User: An isoleucine on a strand of Spiroplasma dephospho-CoA kinase lies at the heart of this site, met by several nanobody side chains. How does the starting design sit there?

Target: MKIIGVSGFIGSGKSTMLEHLSENPRIKVIEADKISKYVIYNKKILNFLKKFIPNSIENEKIERTVLRSELFNNHKLNEKFTKVAWPLISKEINLLIKKEINSDLIFVEAAVISGIKVKFDKTILLVKDNSQRIDRVRNRDNRDLKEIDSITEFQFKKLRKYKFDYILENNSDKQSFFKSIDDLIEKIKSED

Starting nanobody: QVQLVESGGGLVQPGGSLRLSCAASGFTFSSSIMYWVRQPPGKGLEWVSGIVISYDLPIYADSVEGRFTIIRDNDKKMVYLQMTSLKTEDTAVYYCAKGNLMPRSGSSDYEGQGTQVTVSS

Structure prediction before any mutation:
Amino acid sequence: MKIIGVSGFIGSGKSTMLEHLSENPRIKVIEADKISKYVIYNKKILNFLKKFIPNSIENEKIERTVLRSELFNNHKLNEKFTKVAWPLISKEINLLIKKEINSDLIFVEAAVISGIKVKFDKTILLVKDNSQRIDRVRNRDNRDLKEIDSITEFQFKKLRKYKFDYILENNSDKQSFFKSIDDLIEKIKSED
Amino acid sequence: QVQLVESGGGLVQPGGSLRLSCAASGFTFSSSIMYWVRQPPGKGLEWVSGIVISYDLPIYADSVEGRFTIIRDNDKKMVYLQMTSLKTEDTAVYYCAKGNLMPRSGSSDYEGQGTQVTVSS
């Protein structure tokens, strides 16, 4: 069983890739963002929010939009939060990996895979043409260009020094992209 | 249809510099992943450097990082490899490549005829 790390810039087609991978019953997909949705209710994180970002939490319920805004607007606060949250997210991902018994491959996806403390056998960076991915996010999510650029710059700074084993492009039609994913999977399976 | 034409190779002394060029045609250059591989005498192909054209994101093998610079020119549809502080172990045929997948290790696909770089006293 091999553990594969995946990152991609905002709008690069990660959801499409993960949906395709999930159709294979021998492939497990773990998304760090989905893991974070319940891990942020860990007592250590709740205590952090009550102390440093009290407007993001009310009656032990986290207001995710408020939390996102507070972390976006304060880089030092974001660094402190990340130091508490990512070890807990990584611990949960490692537990899910240990429980997995029926898969040939486990894919772990995160916006910034370099921050996830998992031992990967291989790592993939998903890329898409800059103008195409920006247009995709604007049309889909109604995000403004300034927000898209800020997220991209954050990912770029964190990911540019990470040594990915593969860089896969998503600039063609969906079926060609799926074939590229399948071909890469077979390449990874055949490697020792 | 796709054409990659390498040039700029030659004979140079250790510590010298060369600039390789790759002229690209027959595909959408601005949204491509392009890279250099090399084949030293009597050895297999090794990946040298790559670039995600749309992002202007250069990537280097450890053996060349700090000495080589990969450069894009969107207007001319060219990729360059600026090589400095050349060593005898840099002697190889250098190939330009294009693909939807850029591996950092193992076998690579390439389409050009290559250009010879010889680093010798």
């Amino acid at each position: 069983m091999k553990i594969i790390g995946v990152s991609g810039f905002i709008g690069s087609g990660k959801s499409t890739m993960l949906e395709h991978l999930s159709e294979n019953p021998r492939i497990k997909v773990i998304e760090a963002d989905k893991i974070s949705k319940y891990v942020i209710y860990n007592k250590k994180i709740l205590n952090f929010l009550k102390k440093f970002i009290p407007n993001s939490i009310e009656n032990e319920k986290i207001e995710r939009t408020v939390l996102r805004s507070e972390l976006f607007n304060n880089h030092k606060l974001n660094e402190k939060f990340t130091k508490v949250a990512w070890p807990l997210i990584s611990k949960e991902i490692n537990l899910l990996i240990k429980k997995e018994i029926n898969s040939d491959l486990i894919f772990v996806e995160a916006a910034v895979i370099s921050g996830i403390k998992v031992k990967f056998d291989k790592t993939i960076l998903l890329v898409k043409d800059n103008s195409q991915r920006i247009d995709r996010v604007r049309n889909r999510d109604n995000r403004d260009l300034k927000e898209i650029d800020s997220i991209t710059e954050f990912q770029f700074k964190k990911l540019r020094k990470y040594k990915f084993d593969y860089i896969l492009e998503n600039n063609s039609d969906k079926q060609s992209f799926f074939k590229s994913i399948d071909d890469l999977i077979e390449k990874i399976k055949s490697e020792d | 249809q796709v054409q990659l034409v390498e040039s700029g190779g030659g004979l140079v002394q250790p510590g010298g510099s060369l600039r390789l060029s790759c002229a690209a045609s027959g595909f959408t250059f601005s949204s491509s992943i392009m890279y250099w591989v090399r084949q030293p005498p009597g050895k297999g192909l090794e990946w040298v450097s790559g670039i995600v054209i749309s992002y202007d994101l250069p990537i280097y093998a450890d053996s060349v990082e700090g000495r080589f610079t990969i450069i894009r020119d969107n207007d001319k549809k060219m990729v360059y490899l600026q090589m400095t502080s050349l060593k005898t172990e840099d002697t190889a045929v250098y190939y330009c490549a294009k693909g939807n997948l850029m591996p950092r290790s193992g076998s690579s696909d390439y389409e050009g005829q290559g250009t010879q770089v010889t680093v010798s006293s």

Expert: That is target I167. The binder's CDR3 loop pairs backbone to backbone with target D165, I167 and E169, while CDR2 meets the target's V127 to N130 stretch. Numbering is sequential along each chain, not by an antibody scheme. All structures and binding effects here are computed, not measured.

User: What does T28->N do in the binder's CDR1?

Expert: The modelled interface is essentially unchanged. Neither polar side chain keeps a steady contact with the target, and the starting design remains the running best.

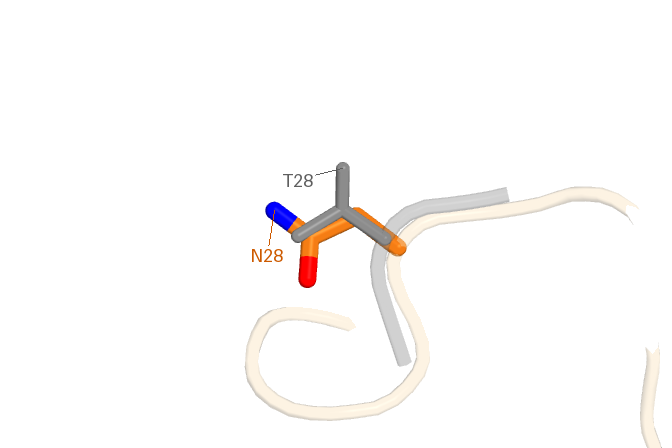
T28->N, old side chain gray and new orange, with no target residue (blue in other close-ups) near enough to draw. In every panel, a dashed line is a polar contact in that particular model; a bond that most other predictions lack is treated as absent in the text.

User: And M102->I in CDR3?

Expert: The modelled interface deteriorates sharply. Methionine lies against target I167 and shares backbone hydrogen bonding with it, whereas the new design cannot be placed reliably. Isoleucine branches next to the backbone and may fit this spot poorly.

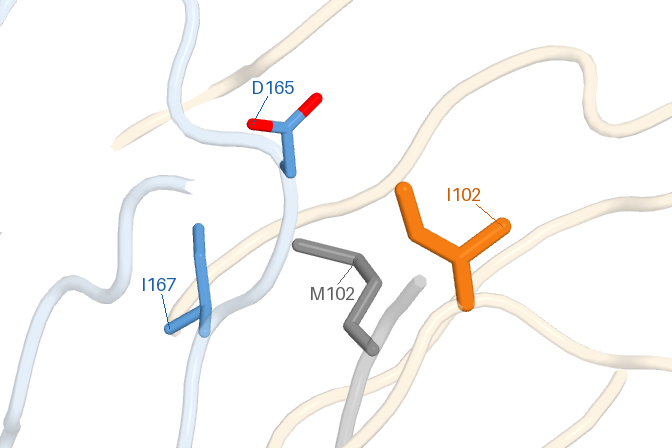
M102->I overlaid on the earlier pose, with target D165 and I167.

User: What about Y55->A in CDR2?

Expert: This brings a large deterioration. The tyrosine touches target F9, V127, K128, N130 and R133 and hydrogen-bonds to the K128 backbone. With alanine no dependable pose emerges, probably because a methyl group cannot fill that space.

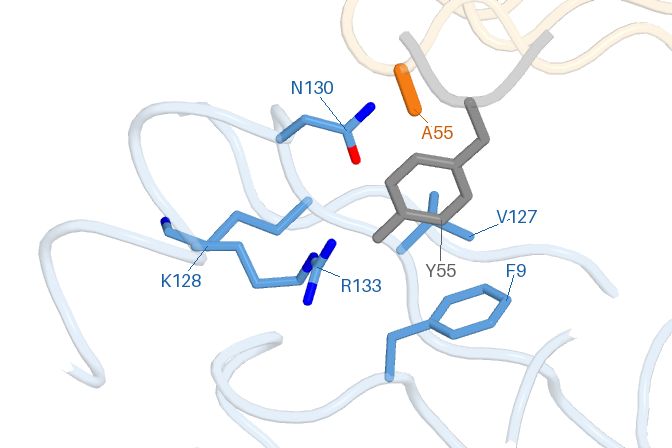
Y55->A among target F9, V127, K128, N130 and R133.

User: How does V52->N fare in the same loop?

Expert: The modelled interface deteriorates badly. Valine covers target V127 and I167, and with asparagine the binder's placement becomes uncertain. Burying a polar amide against these hydrophobic strand residues is likely costly.

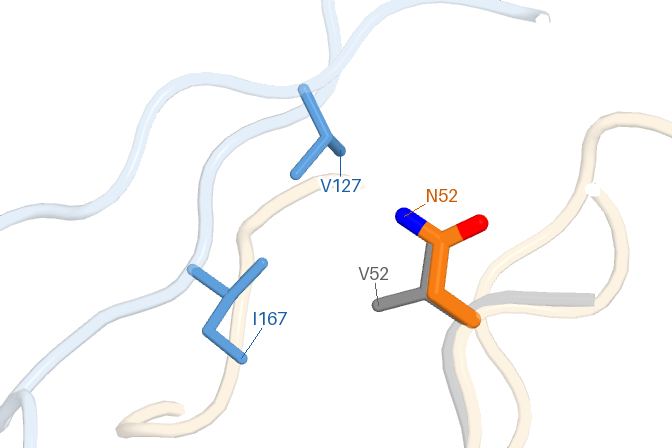
V52->N overlaid on the earlier pose, with target V127 and I167.

User: What follows from S31->R in CDR1?

Expert: The modelled interface deteriorates. Arginine keeps serine's contact with target D129 and its backbone hydrogen bond to N171, so the contacts do not explain the loss.

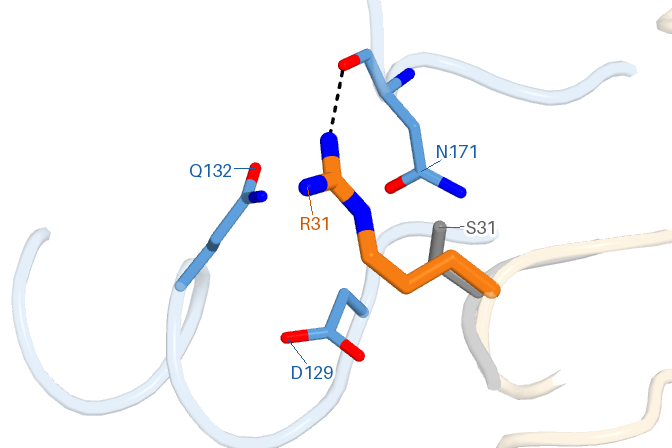
S31->R near target D129, Q132 and N171.

User: And next door, S32->Y?

Expert: Here too it deteriorates. Either residue only grazes target E169, but binder S31 and I33 lose contact with target D129 and V127 respectively, and binder S54 loses its bond to the target's N130 backbone. The bulky ring may displace the loops.

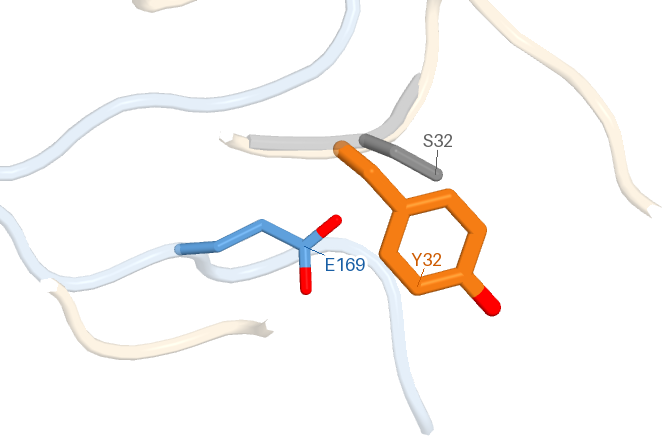
S32->Y beside target E169.

User: What does R104->L do in CDR3?

Expert: It makes the modelled interface deteriorate steeply. Despite the like charge of target K163, arginine rests against K163, F164 and D165 and pairs with the D165 backbone. The leucine design has no trustworthy pose; this charged loop may suit a longer, polar-tipped side chain.

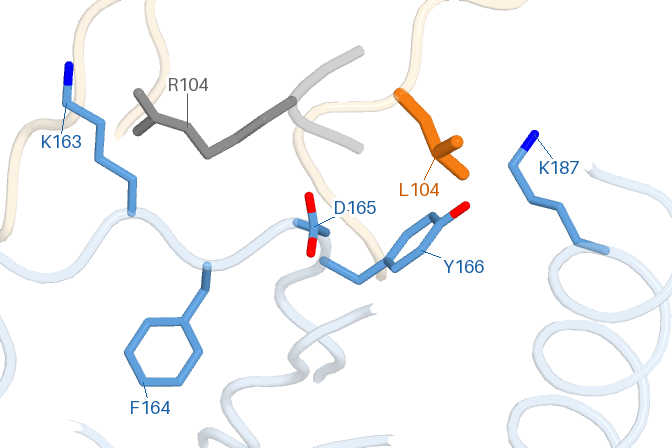
R104->L overlaid on the earlier pose, with target K163, F164 and D165.

User: How about N100->K, also in CDR3?

Expert: The modelled interface improves, and this design becomes the running best. Lysine preserves the contact and backbone pairing with target E169, while its hydrogen bond goes to S176 instead of S180 on the target's helix. Longer reach or positive charge near E169 may help, though no salt bridge appears.

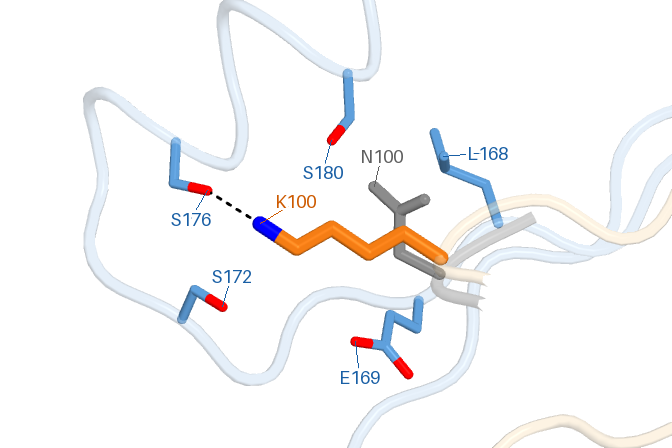
N100->K with target E169, S176 and S180.

User: With binder K100 in place, what does M102->I do?

Expert: The deterioration is large. Isoleucine keeps both interactions with target I167, and binder R104 gains a salt bridge to target D165. However, binder I33, S54 and Y55 lose contacts with target I167, D129 and K128 respectively, suggesting that the branched residue shifts how the binder sits.

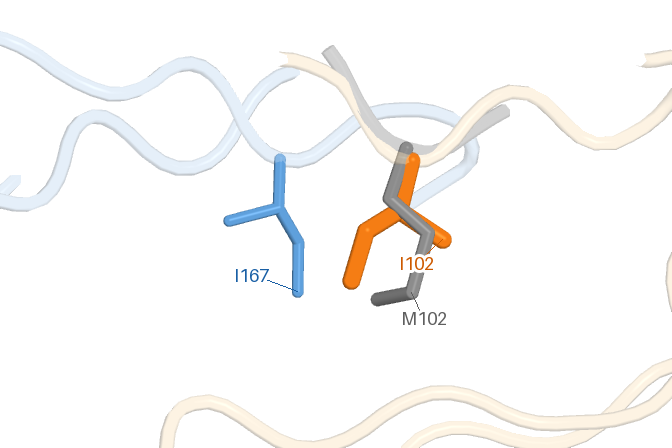
M102->I against target I167.

User: And Y55->F in CDR2?

Expert: The modelled interface deteriorates greatly. Without the hydroxyl, the bond to the target's K128 backbone disappears and the ring touches only F9. Binder S54 also loses hydrogen bonds to target D129 and N130, so the hydroxyl seems to anchor the loop.

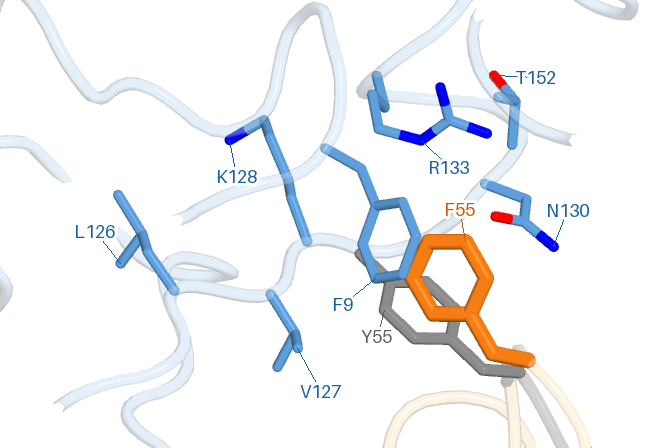
Y55->F with target F9, V127, K128 and N130.

User: What happens with its neighbor, S54->H?

Expert: A steep deterioration follows. Serine hydrogen-bonds to target D129 and N130, while histidine engages only N130. Binder Y55 gains a bond to target R133 but slips off K128 and N130. Histidine is probably too large for this close approach between loops.

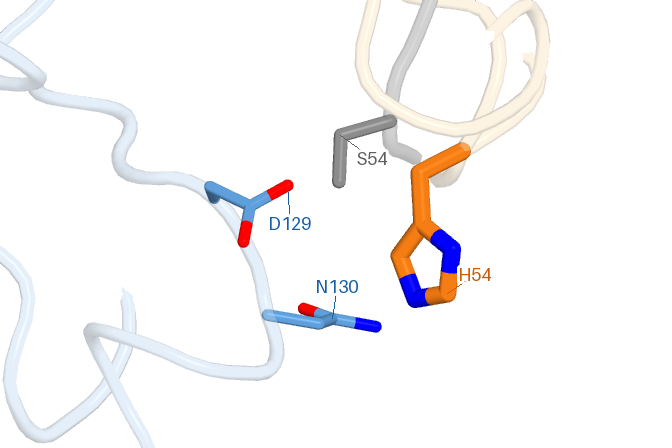
S54->H beside target D129 and N130.

User: What about P103->D in CDR3?

Expert: This replacement improves the modelled interface and joins K100 in the running best. Aspartate keeps proline's contact with target Y166 and adds a salt bridge to K187, albeit near the like-charged E191. Binder Y55 also settles against target R133. The gain need not come from charge, since removing proline may ease the paired backbone.

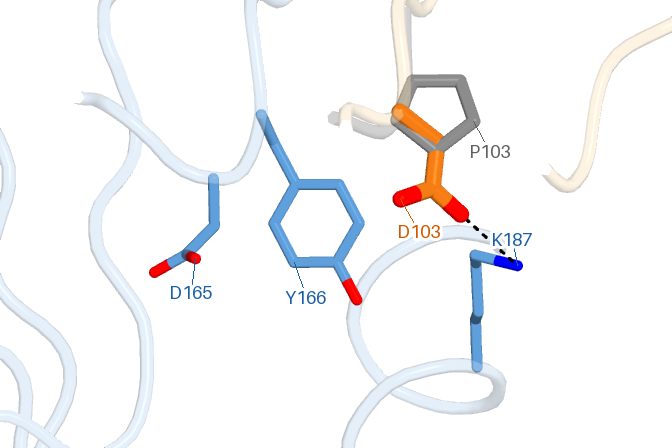
P103->D with target D165, Y166 and K187.

User: And I59->V, just past CDR2?

Expert: The modelled interface improves, so V59 is carried forward too. Both residues touch target I167. Valine, one carbon smaller, may fit more comfortably, but the contacts show no difference.

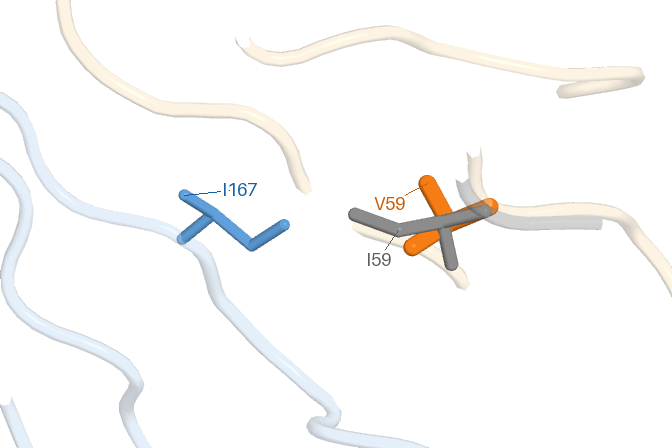
I59->V against target I167.

User: How does V52->S fare in CDR2?

Expert: The modelled interface deteriorates severely. Serine hardly reaches target V127 and I167, which valine covers. The loop appears to rearrange: binder I53 meets target V127 and K128, and binder S54 leaves target D129 for F9. As with asparagine, lost hydrophobic contact is the likely cause.

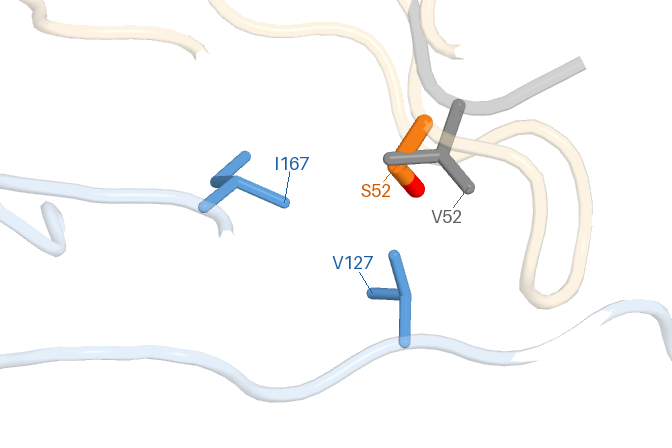
V52->S with target V127 and I167.

User: What does the reversal K100->N do?

Expert: The modelled interface deteriorates, so lysine stays. Both residues pair with target E169, and asparagine regains its bond to S180, while lysine in the running best no longer shows one to S176. These hydrogen bonds therefore do not explain the preference.

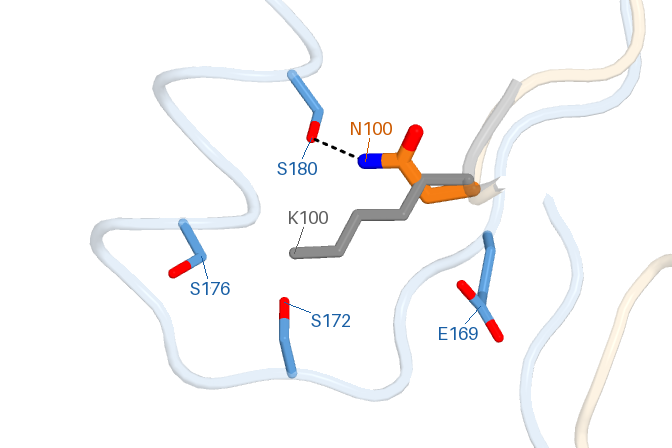
K100->N with target E169, S176 and S180.

User: And L57->E in CDR2?

Expert: The result is a large deterioration. Glutamate still touches target F156 and R160 and even forms a salt bridge with R160, but binder V59 loses target I167. The charge pair probably cannot repay the loss of a hydrophobic partner for the target's F156 ring.

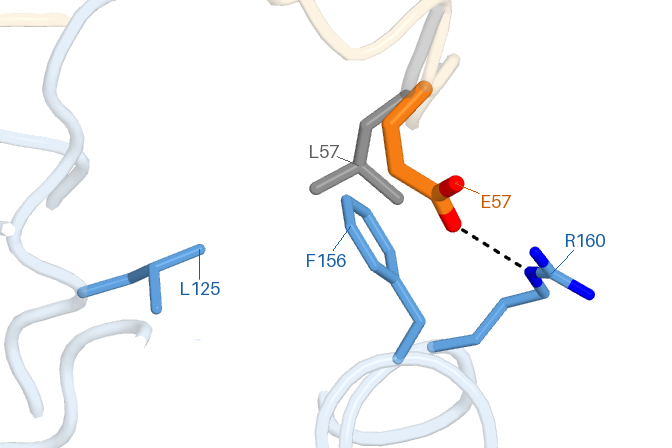
L57->E with target L125, F156 and R160.

User: What comes of D103->S in CDR3?

Expert: The modelled interface holds about level, and the running best keeps aspartate. Serine retains target Y166 but has neither the K187 salt bridge nor the repulsion from E191. Those effects may cancel, which suggests that the earlier gain comes from replacing proline.

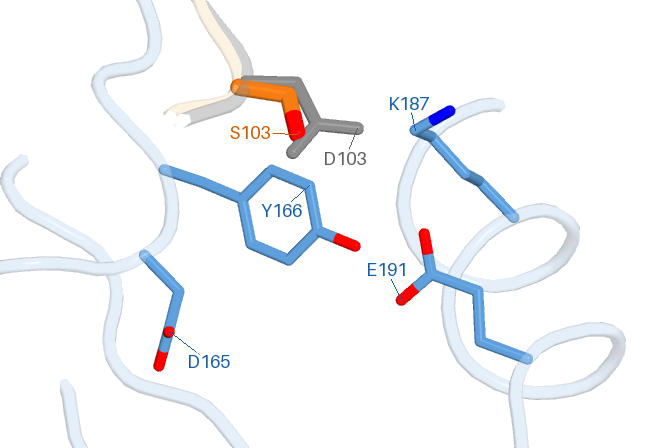
D103->S with target Y166, K187 and E191.

User: And R104->D beside it?

Expert: The modelled interface deteriorates drastically. Arginine lies along target K163 and D165, whereas the aspartate design finds no convincing placement. A negative charge might attract K163 but could repel D165, and aspartate, like leucine, lacks arginine's reach.

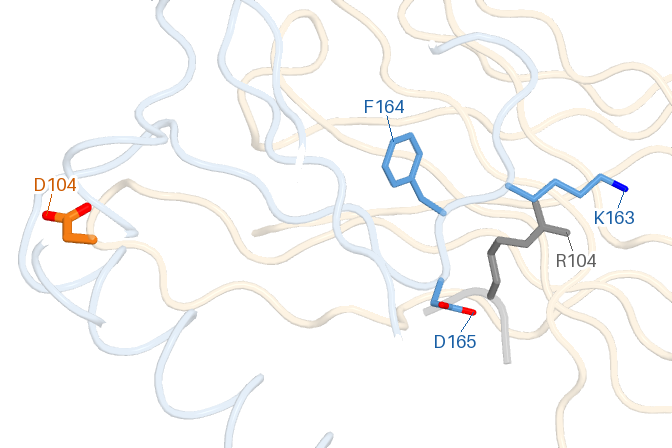
R104->D overlaid on the earlier pose, with target K163, F164 and D165.

User: Which design is best overall?

Expert: It is I59->V/N100->K/P103->D, whose interface is confidently modelled and far improved over the start.

Final nanobody: QVQLVESGGGLVQPGGSLRLSCAASGFTFSSSIMYWVRQPPGKGLEWVSGIVISYDLPVYADSVEGRFTIIRDNDKKMVYLQMTSLKTEDTAVYYCAKGKLMDRSGSSDYEGQGTQVTVSS

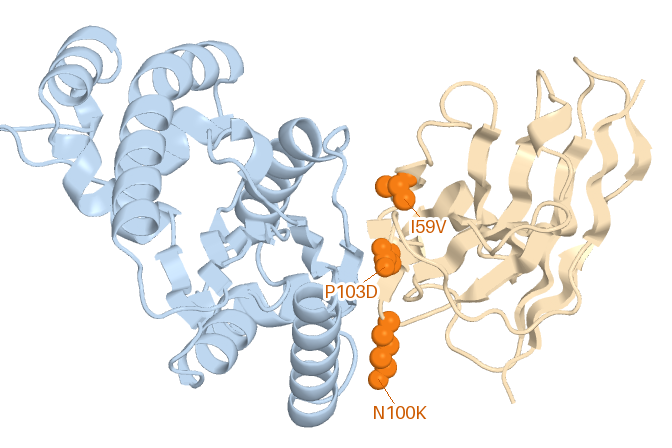
The final complex, target pale blue and binder pale orange, with I59->V/N100->K/P103->D as orange spheres.

User: What does this target want from a binder?

Expert: The predictions favor a CDR3 that pairs with the target's backbone from D165 to E169, carrying long side chains at binder K100, M102 and R104, with L101 against target Y166, L168 and L184. Binder position 103 does well with aspartate or serine in place of proline.

They also favor hydrophobic cover, with valines at binder 52 and 59 over target I167 and leucine at binder 57 against target F156. At the target's K128 to N130 stretch, the binder is best served by a small hydrogen-bonding S54 and by Y55 with both ring and hydroxyl.

On the binder, they argue against bulky replacements at 31, 32 and 54, polar residues at 52, isoleucine at 102, leucine at 104, and acids at 57 or 104, even where a positive target residue lies nearby.